# Substitutions in a minibinder against a peptidase C39 domain-containing protein

The target is a peptidase C39 domain-containing protein from Flavobacteriales.

Target sequence: MIAQERSMSCVAACVRQYCKDLGISNILSEKKIFEIVGIKNLDEGLDELELLRILEDIFKDKEVIASNYFRNVGANFSEIAKDISKEGSWLASIHPLNGQKHAVIVDKIIENKVYIRDPWPIEGIGKGNGVEAIVNLDDFVYSWVKAGANKYKVK

Starting binder: GYIEKVKEIHEYANRFGLNIELNVKRLKSGRYKVVISLDDGDEFIFESVTKSELKRFLEILRQ

Folding the sequences together gives this model.
């Protein structure tokens, strides 16, 4: 997993890794990714709509899918996340209980285990790669729904 | 307008226990095409939504 280079660049790092997964050989720098949406202050986070604009700019000849899901009576976000994951890896925003909003790549969900790639390096910014992690499904869903239950994919 | 319609969709989905999915595409104008889908097959298409309206849609539907 490509590590984020700045404290607020998790979205950019996820985009860089996703491009690599899709076979793009010329991976844009984080700075170039922020420039797509006109952001000069690299200490600001990128929001949902900026992520959409970034993906559409990079993948002009592909379909970019941007979705949000919402709580109602009978909503089953665990089943929604599992259904999304059946079609391959996707980008998600999460809001961990004791952390800031964050971006991750979800690779698969098997039973109650969510397999993610997280651009945040264990040792901190500038100290190695991002991580592959396994998160409990209920914990993932809680943080995913708190962040707005969004999905981004390129087909 | 758009905001009142989204409130109606939200109330309807909650009344009948329907899941809500919102799909977004950015237009060349810088506005957004938004499709709200319910799992009973209903779709509600908003052809030209501003960024501020879209943020309000998300707030309403997250209630």
């Amino acid at each position: 997993m490509i590590a984020q280079e700045r404290s607020m660049s998790c979205v950019a790092a996820c985009v860089r890794q996703y491009c690599k997964d899709l076979g793009i050989s010329n991976i844009l720098s984080e700075k170039k990714i922020f420039e797509i949406v006109g952001i000069k202050n690299l200490d600001e986070g990128l929001d949902e709509l900026e992520l959409l604009r970034i993906l559409e700019d990079i993948f002009k000849d592909k379909e970019v899918i941007a979705s949000n899901y919402f709580r109602n009576v009978g909503a089953n976000f665990s089943e929604i996340a599992k259904d999304i994951s059946k079609e391959g890896s996707w980008l998600a925003s999460i809001h961990p209980l004791n952390g800031q909003k964050h971006a991750v790549i979800v690779d698969k969900i098997i039973e109650n285990k969510v397999y993610i790639r997280d651009p945040w390096p264990i040792e901190g910014i500038g100290k190695g790669n991002g991580v592959e992690a396994i998160v409990n499904l209920d914990d993932f869903v809680y943080s995913w729904v708190k962040a707005g239950a969004n999905k981004y994919k390129v087909k | 307008g758009y905001i009142e319609k989204v409130k109606e969709i939200h109330e309807y989905a909650n009344r009948f226990g329907l899941n809500i999915e919102l799909n977004v595409k950015r237009l060349k104008s810088g506005r957004y095409k938004v499709v709200i889908s319910l799992d009973d097959g209903d779709e509600f298409i908003f052809e030209s939504v501003t960024k501020s309206e879209l943020k309000r849609f998300l707030e309403i539907l997250r209630q």

Every structure and binding effect described here is predicted by computation rather than measured.

## Mutant 1

Q: Could you tell me whether G to I at position 17, with K to M at position 51, improves this binder's affinity?

A: No, predicted affinity is about steady. In a binder loop, G17 only grazes the target's N72 and V73, whereas I17 rests against V73. In the binder's second helix, M51 leans on the target's R53, where K51 met L49. Elsewhere, binder R26 gains contact with target E56, and binder L58 loses target F70. Gains and losses may cancel. The starting design remains the template.

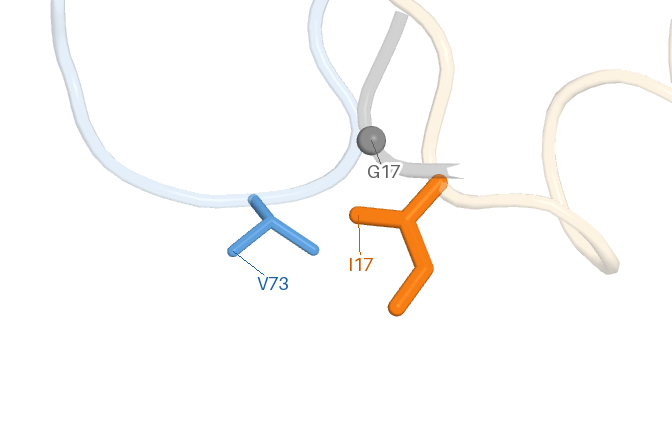
G to I at position 17 beside target V73, with the old side chain gray, the new one orange and target residues blue. In every panel, a dashed line is a polar contact in that particular model; some don't hold up in repeat predictions, and the text doesn't count them.

## Mutant 2

Q: Do L to M at position 22 and V to Y at position 24 make this a better binder?

A: Yes, a far better one in the prediction. Both sit on the binder's first strand, which pairs with a target strand through backbone hydrogen bonds. M22 keeps the leucine's contacts with target N68 and F70. V24 lay against target L52, but the larger Y24 also reaches L49 and A66 and hydrogen-bonds to N68. Binder K25 gains a salt bridge with target E63, although binder E21 loses its hydrogen bond to target Y69.

The ring plausibly covers a hydrophobic patch that valine leaves open, but the substitutions arrive together, so neither can claim the credit. This mutant becomes the template.

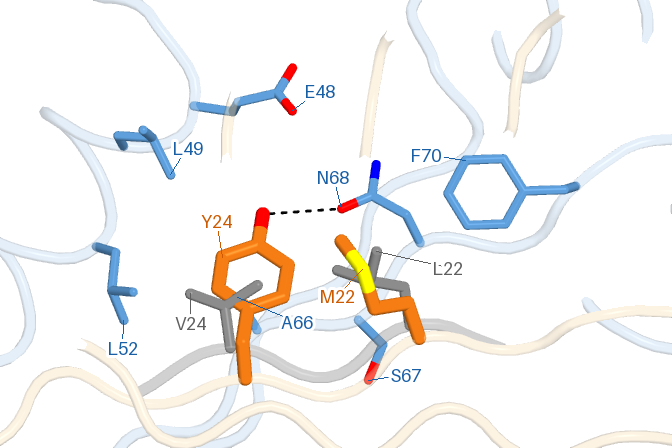
V to Y at position 24 and L to M at position 22, with target L49, L52, A66, N68 and F70.

## Mutant 3

Q: How do Y to H at position 24 and K to F at position 55 change binding?

A: They sharply erode predicted binding. H24 keeps the backbone pairing and still meets target L49 and A66, but loses L52 and the hydrogen bond to N68. F55, in the second helix, touches target L49 just as lysine did. The smaller, more polar ring at 24 is a likely cause, though F55 may share the blame. The template stands.

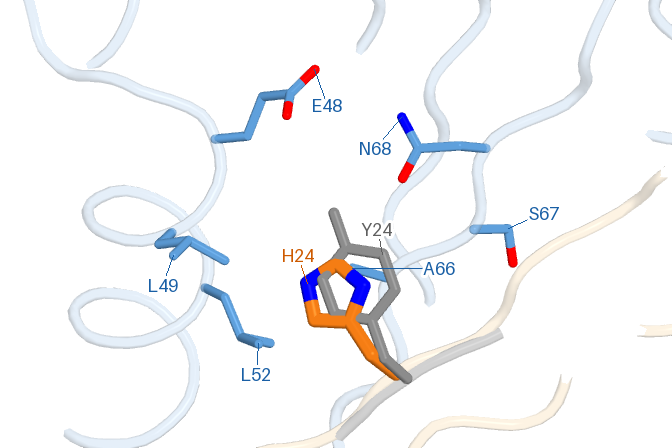
Y to H at position 24, with target L49, L52, A66 and N68.

## Mutant 4

Q: I'd be much obliged if you could tell me whether R to K at position 62 improves affinity.

A: Yes, predicted affinity improves. At the end of the second helix, R62 lies against target F70 and forms a salt bridge with E48. K62 keeps the F70 contact and gives up the bridge, so the contacts do not explain the gain. K62 is carried into the template.

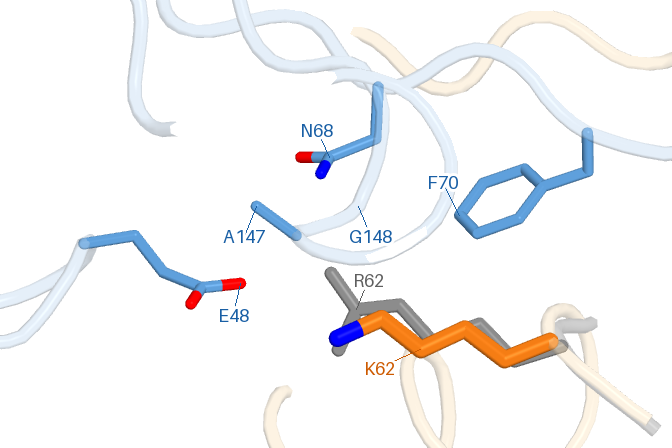
R to K at position 62, with target E48, N68 and F70.

## Mutant 5

Q: Does R to W at position 26 make this a better binder?

A: No, it is predicted to be a far worse one. R26, on the first strand, rests against target R53 despite their like charges and makes a backbone hydrogen bond with E56. W26 removes the like-charge pairing and touches L52, R53 and E56, but the hydrogen bond disappears. Perhaps a rigid ring suits this charged stretch of target helix less well than a long, flexible side chain. The template keeps R26.

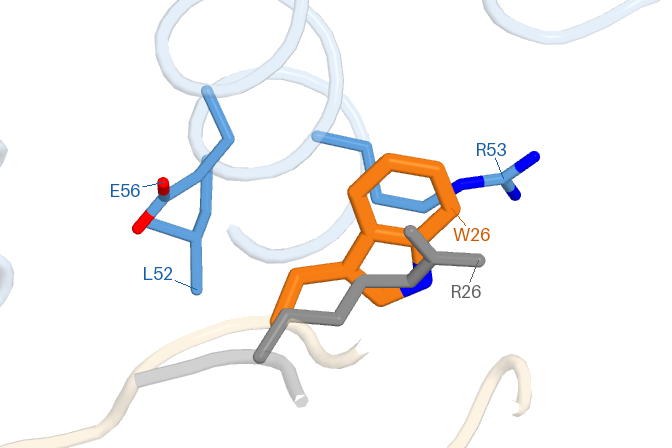
R to W at position 26, with target L52, R53 and E56.

## Mutant 6

Q: How do Y to A at position 24 and K to Y at position 25 change binding?

A: They greatly weaken predicted binding. Binder A24 retains the backbone bond with target A66 but loses all of the tyrosine's side-chain contacts. Next door, Y25 lies against target E63 and I65 but cannot form the lysine's salt bridge with E63. Either the uncovered hydrophobic patch or the missing charge pair could be responsible. Neither substitution is kept.

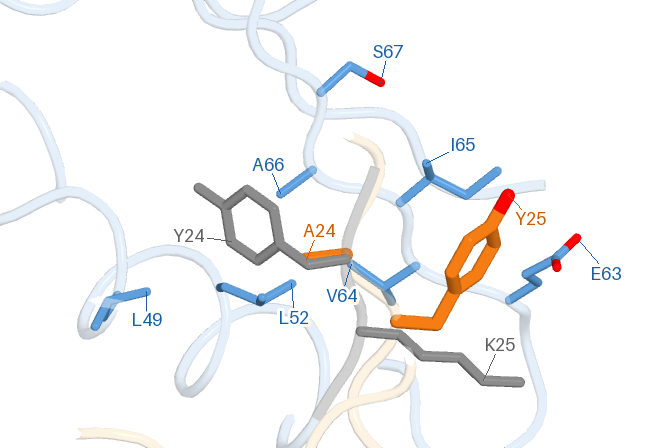
Y to A at position 24 and K to Y at position 25, with target L49, L52, E63, I65 and A66.

## Mutant 7

Q: Can you tell me whether I to F at position 20 improves affinity?

A: No, predicted affinity drops steeply. Like isoleucine, F20 on the first strand pairs with the backbone of target F70 and touches its side chain. In the binder's second helix, however, L58 loses target N68 and K62 loses F70. The bulkier ring may crowd this junction and nudge the helix away. The template keeps I20.

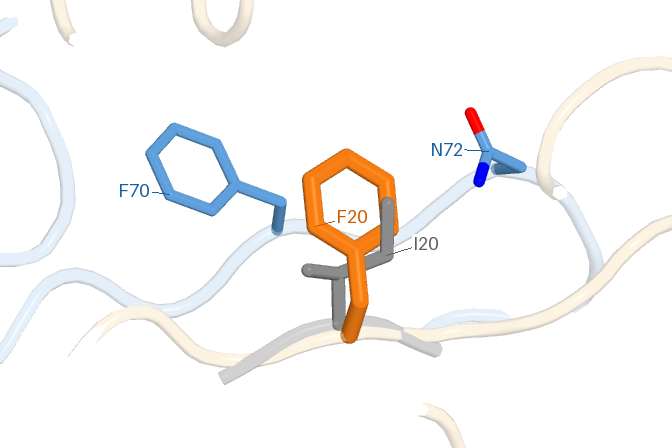
I to F at position 20, with target F70 and N72.

## Mutant 8

Q: Does E to Q at position 21 make this a better binder?

A: No, a worse one by prediction. On the first strand, both side chains lie against target Y69, and binder L58 even regains target F70. These contacts do not account for the decline. Since glutamine is nearly the same shape as glutamate, the lost negative charge is a reasonable suspect. The template is unchanged.

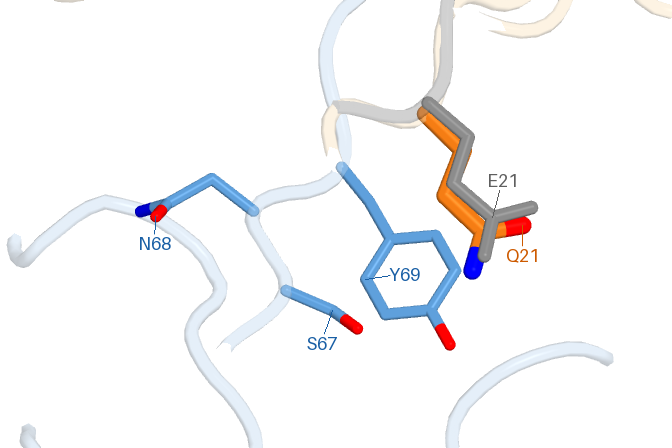
E to Q at position 21, with target S67, N68 and Y69.

## Mutant 9

Q: Briefly, how does Y to P at position 32 change binding?

A: It severely erodes predicted binding. Y32, on the binder's second strand, rests against target L52, while P32 makes no lasting target contact. Binder Y24 and K55 also lose their hold on target L49, and a new salt bridge from binder K51 to target E50 does not make up for it. Proline lacks both the ring and a backbone NH, so it may distort the sheet as well as uncover L52. Y32 stays in the template.

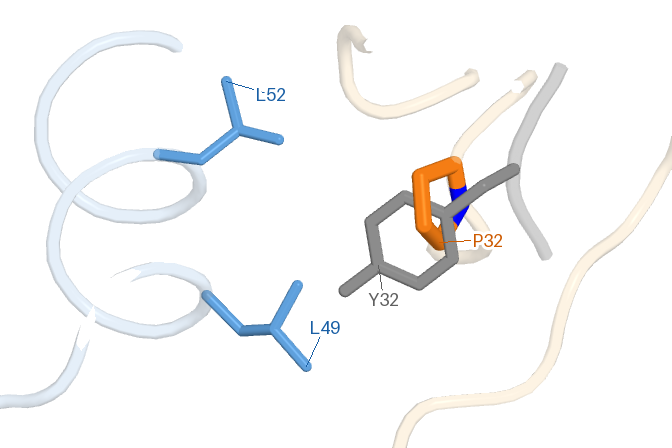
Y to P at position 32, with target L49 and L52.

## Mutant 10

Q: Would you tell me whether E to K at position 21 improves affinity?

A: No, modelled affinity drops. K21 still touches target Y69, and binder N23 gains contact with target I65. Neutral glutamine and positive lysine both fall short with the Y69 contact intact, which suggests a preference for negative charge, although no salt bridge identifies a partner. The template keeps E21.

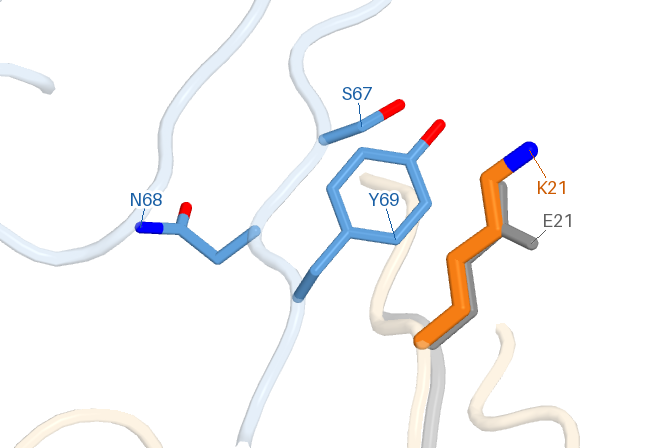
E to K at position 21, with target S67, N68 and Y69.

## Mutant 11

Q: Does R to K at position 26 make this a better binder?

A: No, the prediction is for a far worse one. K26 keeps the backbone hydrogen bond with target E56 and lies against that residue. It remains near the positive charge of R53 but no longer nestles against it. Arginine's flat guanidinium group can stack on another arginine, which lysine cannot imitate. With the tryptophan result, this suggests that neither charge nor a flat surface suffices alone. R26 stays.

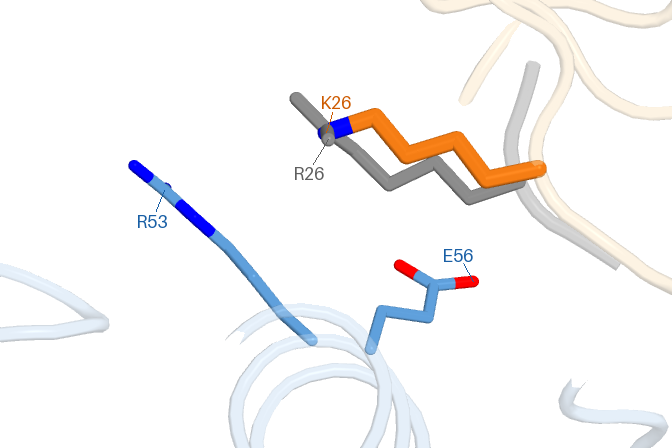
R to K at position 26, with target R53 and E56.

## Mutant 12

Q: What do I to V at position 20 and R to F at position 26 do to binding?

A: They cut predicted binding sharply. The shorter V20 preserves the backbone pairing and side-chain contact with target F70. F26 touches target L52 and R53 but loses the hydrogen bond with E56, and binder K25 loses its salt bridge with target E63. The result fits the other replacements of R26, though V20 is not tested alone and may contribute. The template stands.

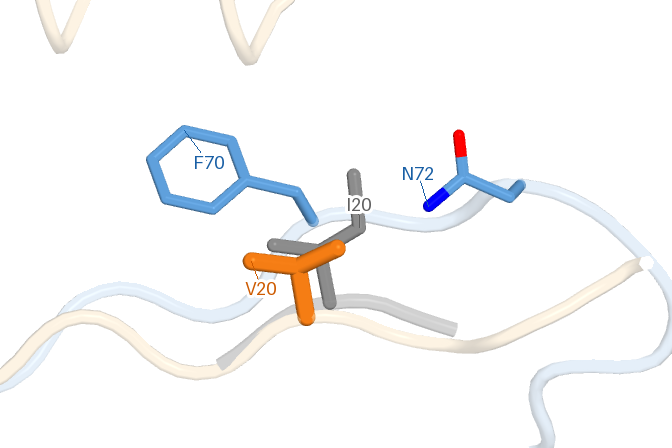
I to V at position 20, with target F70 and N72.

## Mutant 13

Q: I'd be obliged if you could say whether L to K at position 58 improves affinity.

A: Yes, computed affinity improves. L58, in the second helix, lies against target N68. K58 instead forms a salt bridge with target E48, the acid that binder R62 once engaged. A positive side chain probably suits this polar spot better than leucine does. Binder Y24 loses its hydrogen bond to N68, so that bond appears dispensable. K58 joins the template.

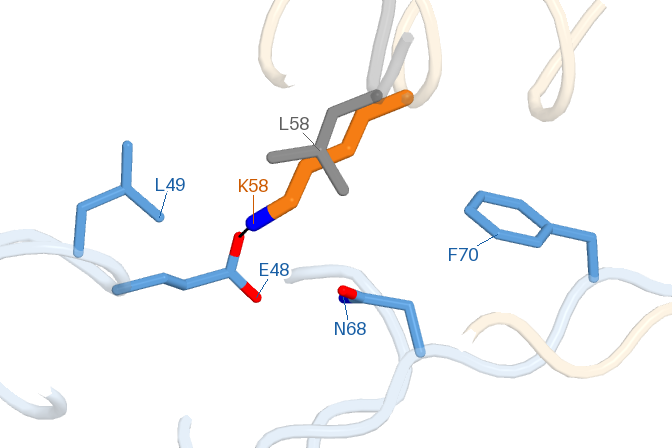
L to K at position 58, with target E48, L49, N68 and F70.

## Mutant 14

Q: Does Y to R at position 24 make this a better binder?

A: No, it is expected to be far worse. R24 keeps the strand pairing and gains a salt bridge with target E48, plus hydrogen bonds to N150 and the backbone of A66 and S67. But it abandons the tyrosine's snug fit against L49, L52 and A66, and binder K25 loses its bridge to target E63. Polar bonds, which compete with water, seem a poor trade for hydrophobic cover here. The template keeps Y24.

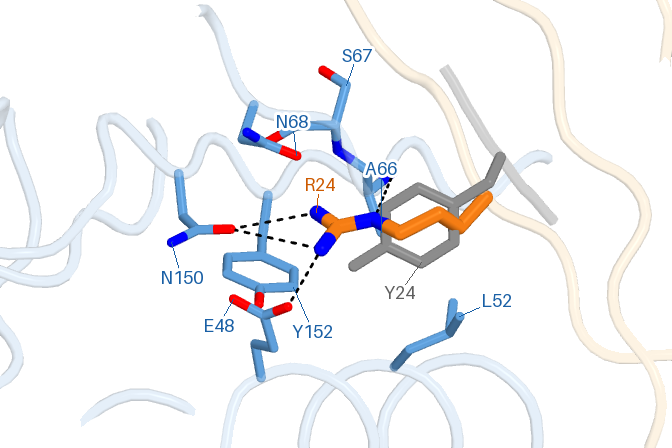
Y to R at position 24, with target E48, L52, A66, S67 and N150.

## Mutant 15

Q: In short, how does N to D at position 23 change binding?

A: It leaves predicted binding about as is. On the first strand, D23 hydrogen-bonds to target S67 just as N23 does. Both are small and can accept a hydrogen bond, which may be all this position needs. The template retains N23.

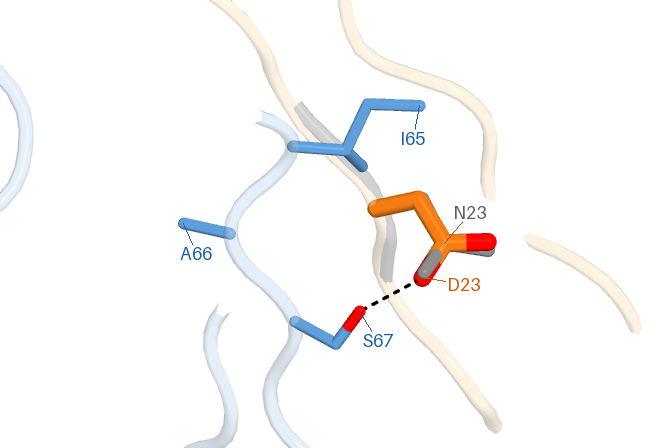
N to D at position 23, with target I65, A66 and S67.

## Mutant 16

Q: Could you say whether N to R at position 14 improves affinity?

A: No, predicted affinity holds roughly steady. N14, in the binder's first helix, has no consistent target contact, and R14 only brushes target N72. Binder L18 gains a backbone hydrogen bond with N72 and binder N19 meets target A75, while binder R26 loses contact with target E56. Position 14 is probably too peripheral to matter much. The template is unchanged.

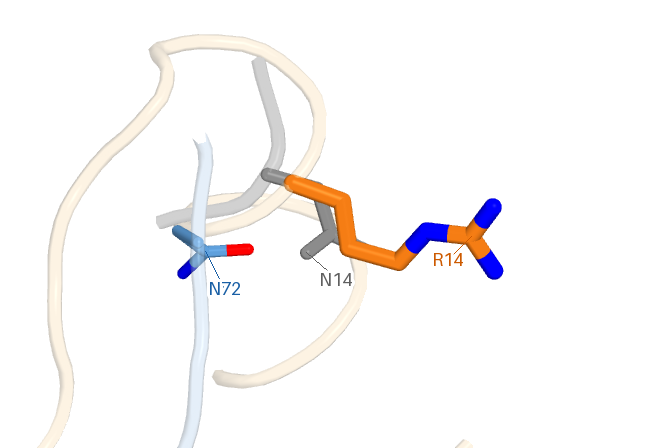
N to R at position 14, with target N72.

## Mutant 17

Q: Does Y to G at position 24 make this a better binder?

A: No, a far worse one in the prediction, and the modelled placement on the target becomes too uncertain to read contacts from. Glycine has no side chain to cover target L49, L52 and A66, and its flexibility may also loosen the pairing strand. The template keeps Y24.

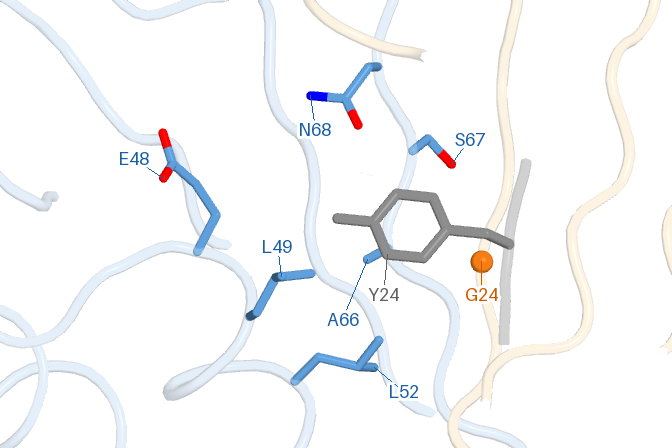
Y to G at position 24, with target L49, L52, A66 and N68.

## The best design and what this target wants

The best design is mutant 13, which carries L to M at position 22, V to Y at position 24, L to K at position 58 and R to K at position 62. It is predicted to bind far better than the starting design, and its interface is modelled with confidence.

Final binder: GYIEKVKEIHEYANRFGLNIEMNYKRLKSGRYKVVISLDDGDEFIFESVTKSELKRFKEILKQ

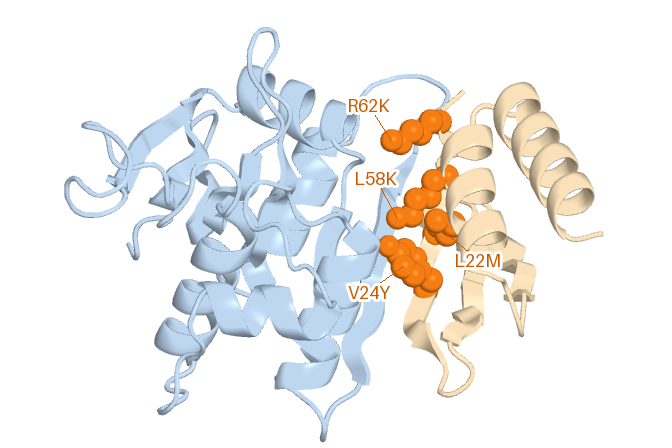
The whole final complex, with the target pale blue, the binder pale orange and the side chains that differ from the start as orange spheres.

The predictions favor a binder strand whose positions 20, 22 and 24 pair with the backbone of target F70, N68 and A66. Position 24 does best with tyrosine, a large ring covering target L49, L52 and A66, probably supported by binder Y32. Around target F70, the favored side chains are I20, M22 and L61, with lysine preferred to arginine at 62. The binder's second helix also rests on target L49 through K51, L54 and K55.

Among the polar positions, the predictions favor lysine at 58 for target E48, arginine at 26 beside target R53 and E56, and glutamate at 21 against target Y69. Binder K25 pairs with target E63, though its contribution is never isolated, and position 23 takes either N or D opposite target S67.

They disfavor shrinking or charging position 24, a bulky ring at 20, proline at 32, removing the acid at 21, and even the conservative change to lysine at 26. A new salt bridge looks worthwhile where it leaves the hydrophobic patch covered.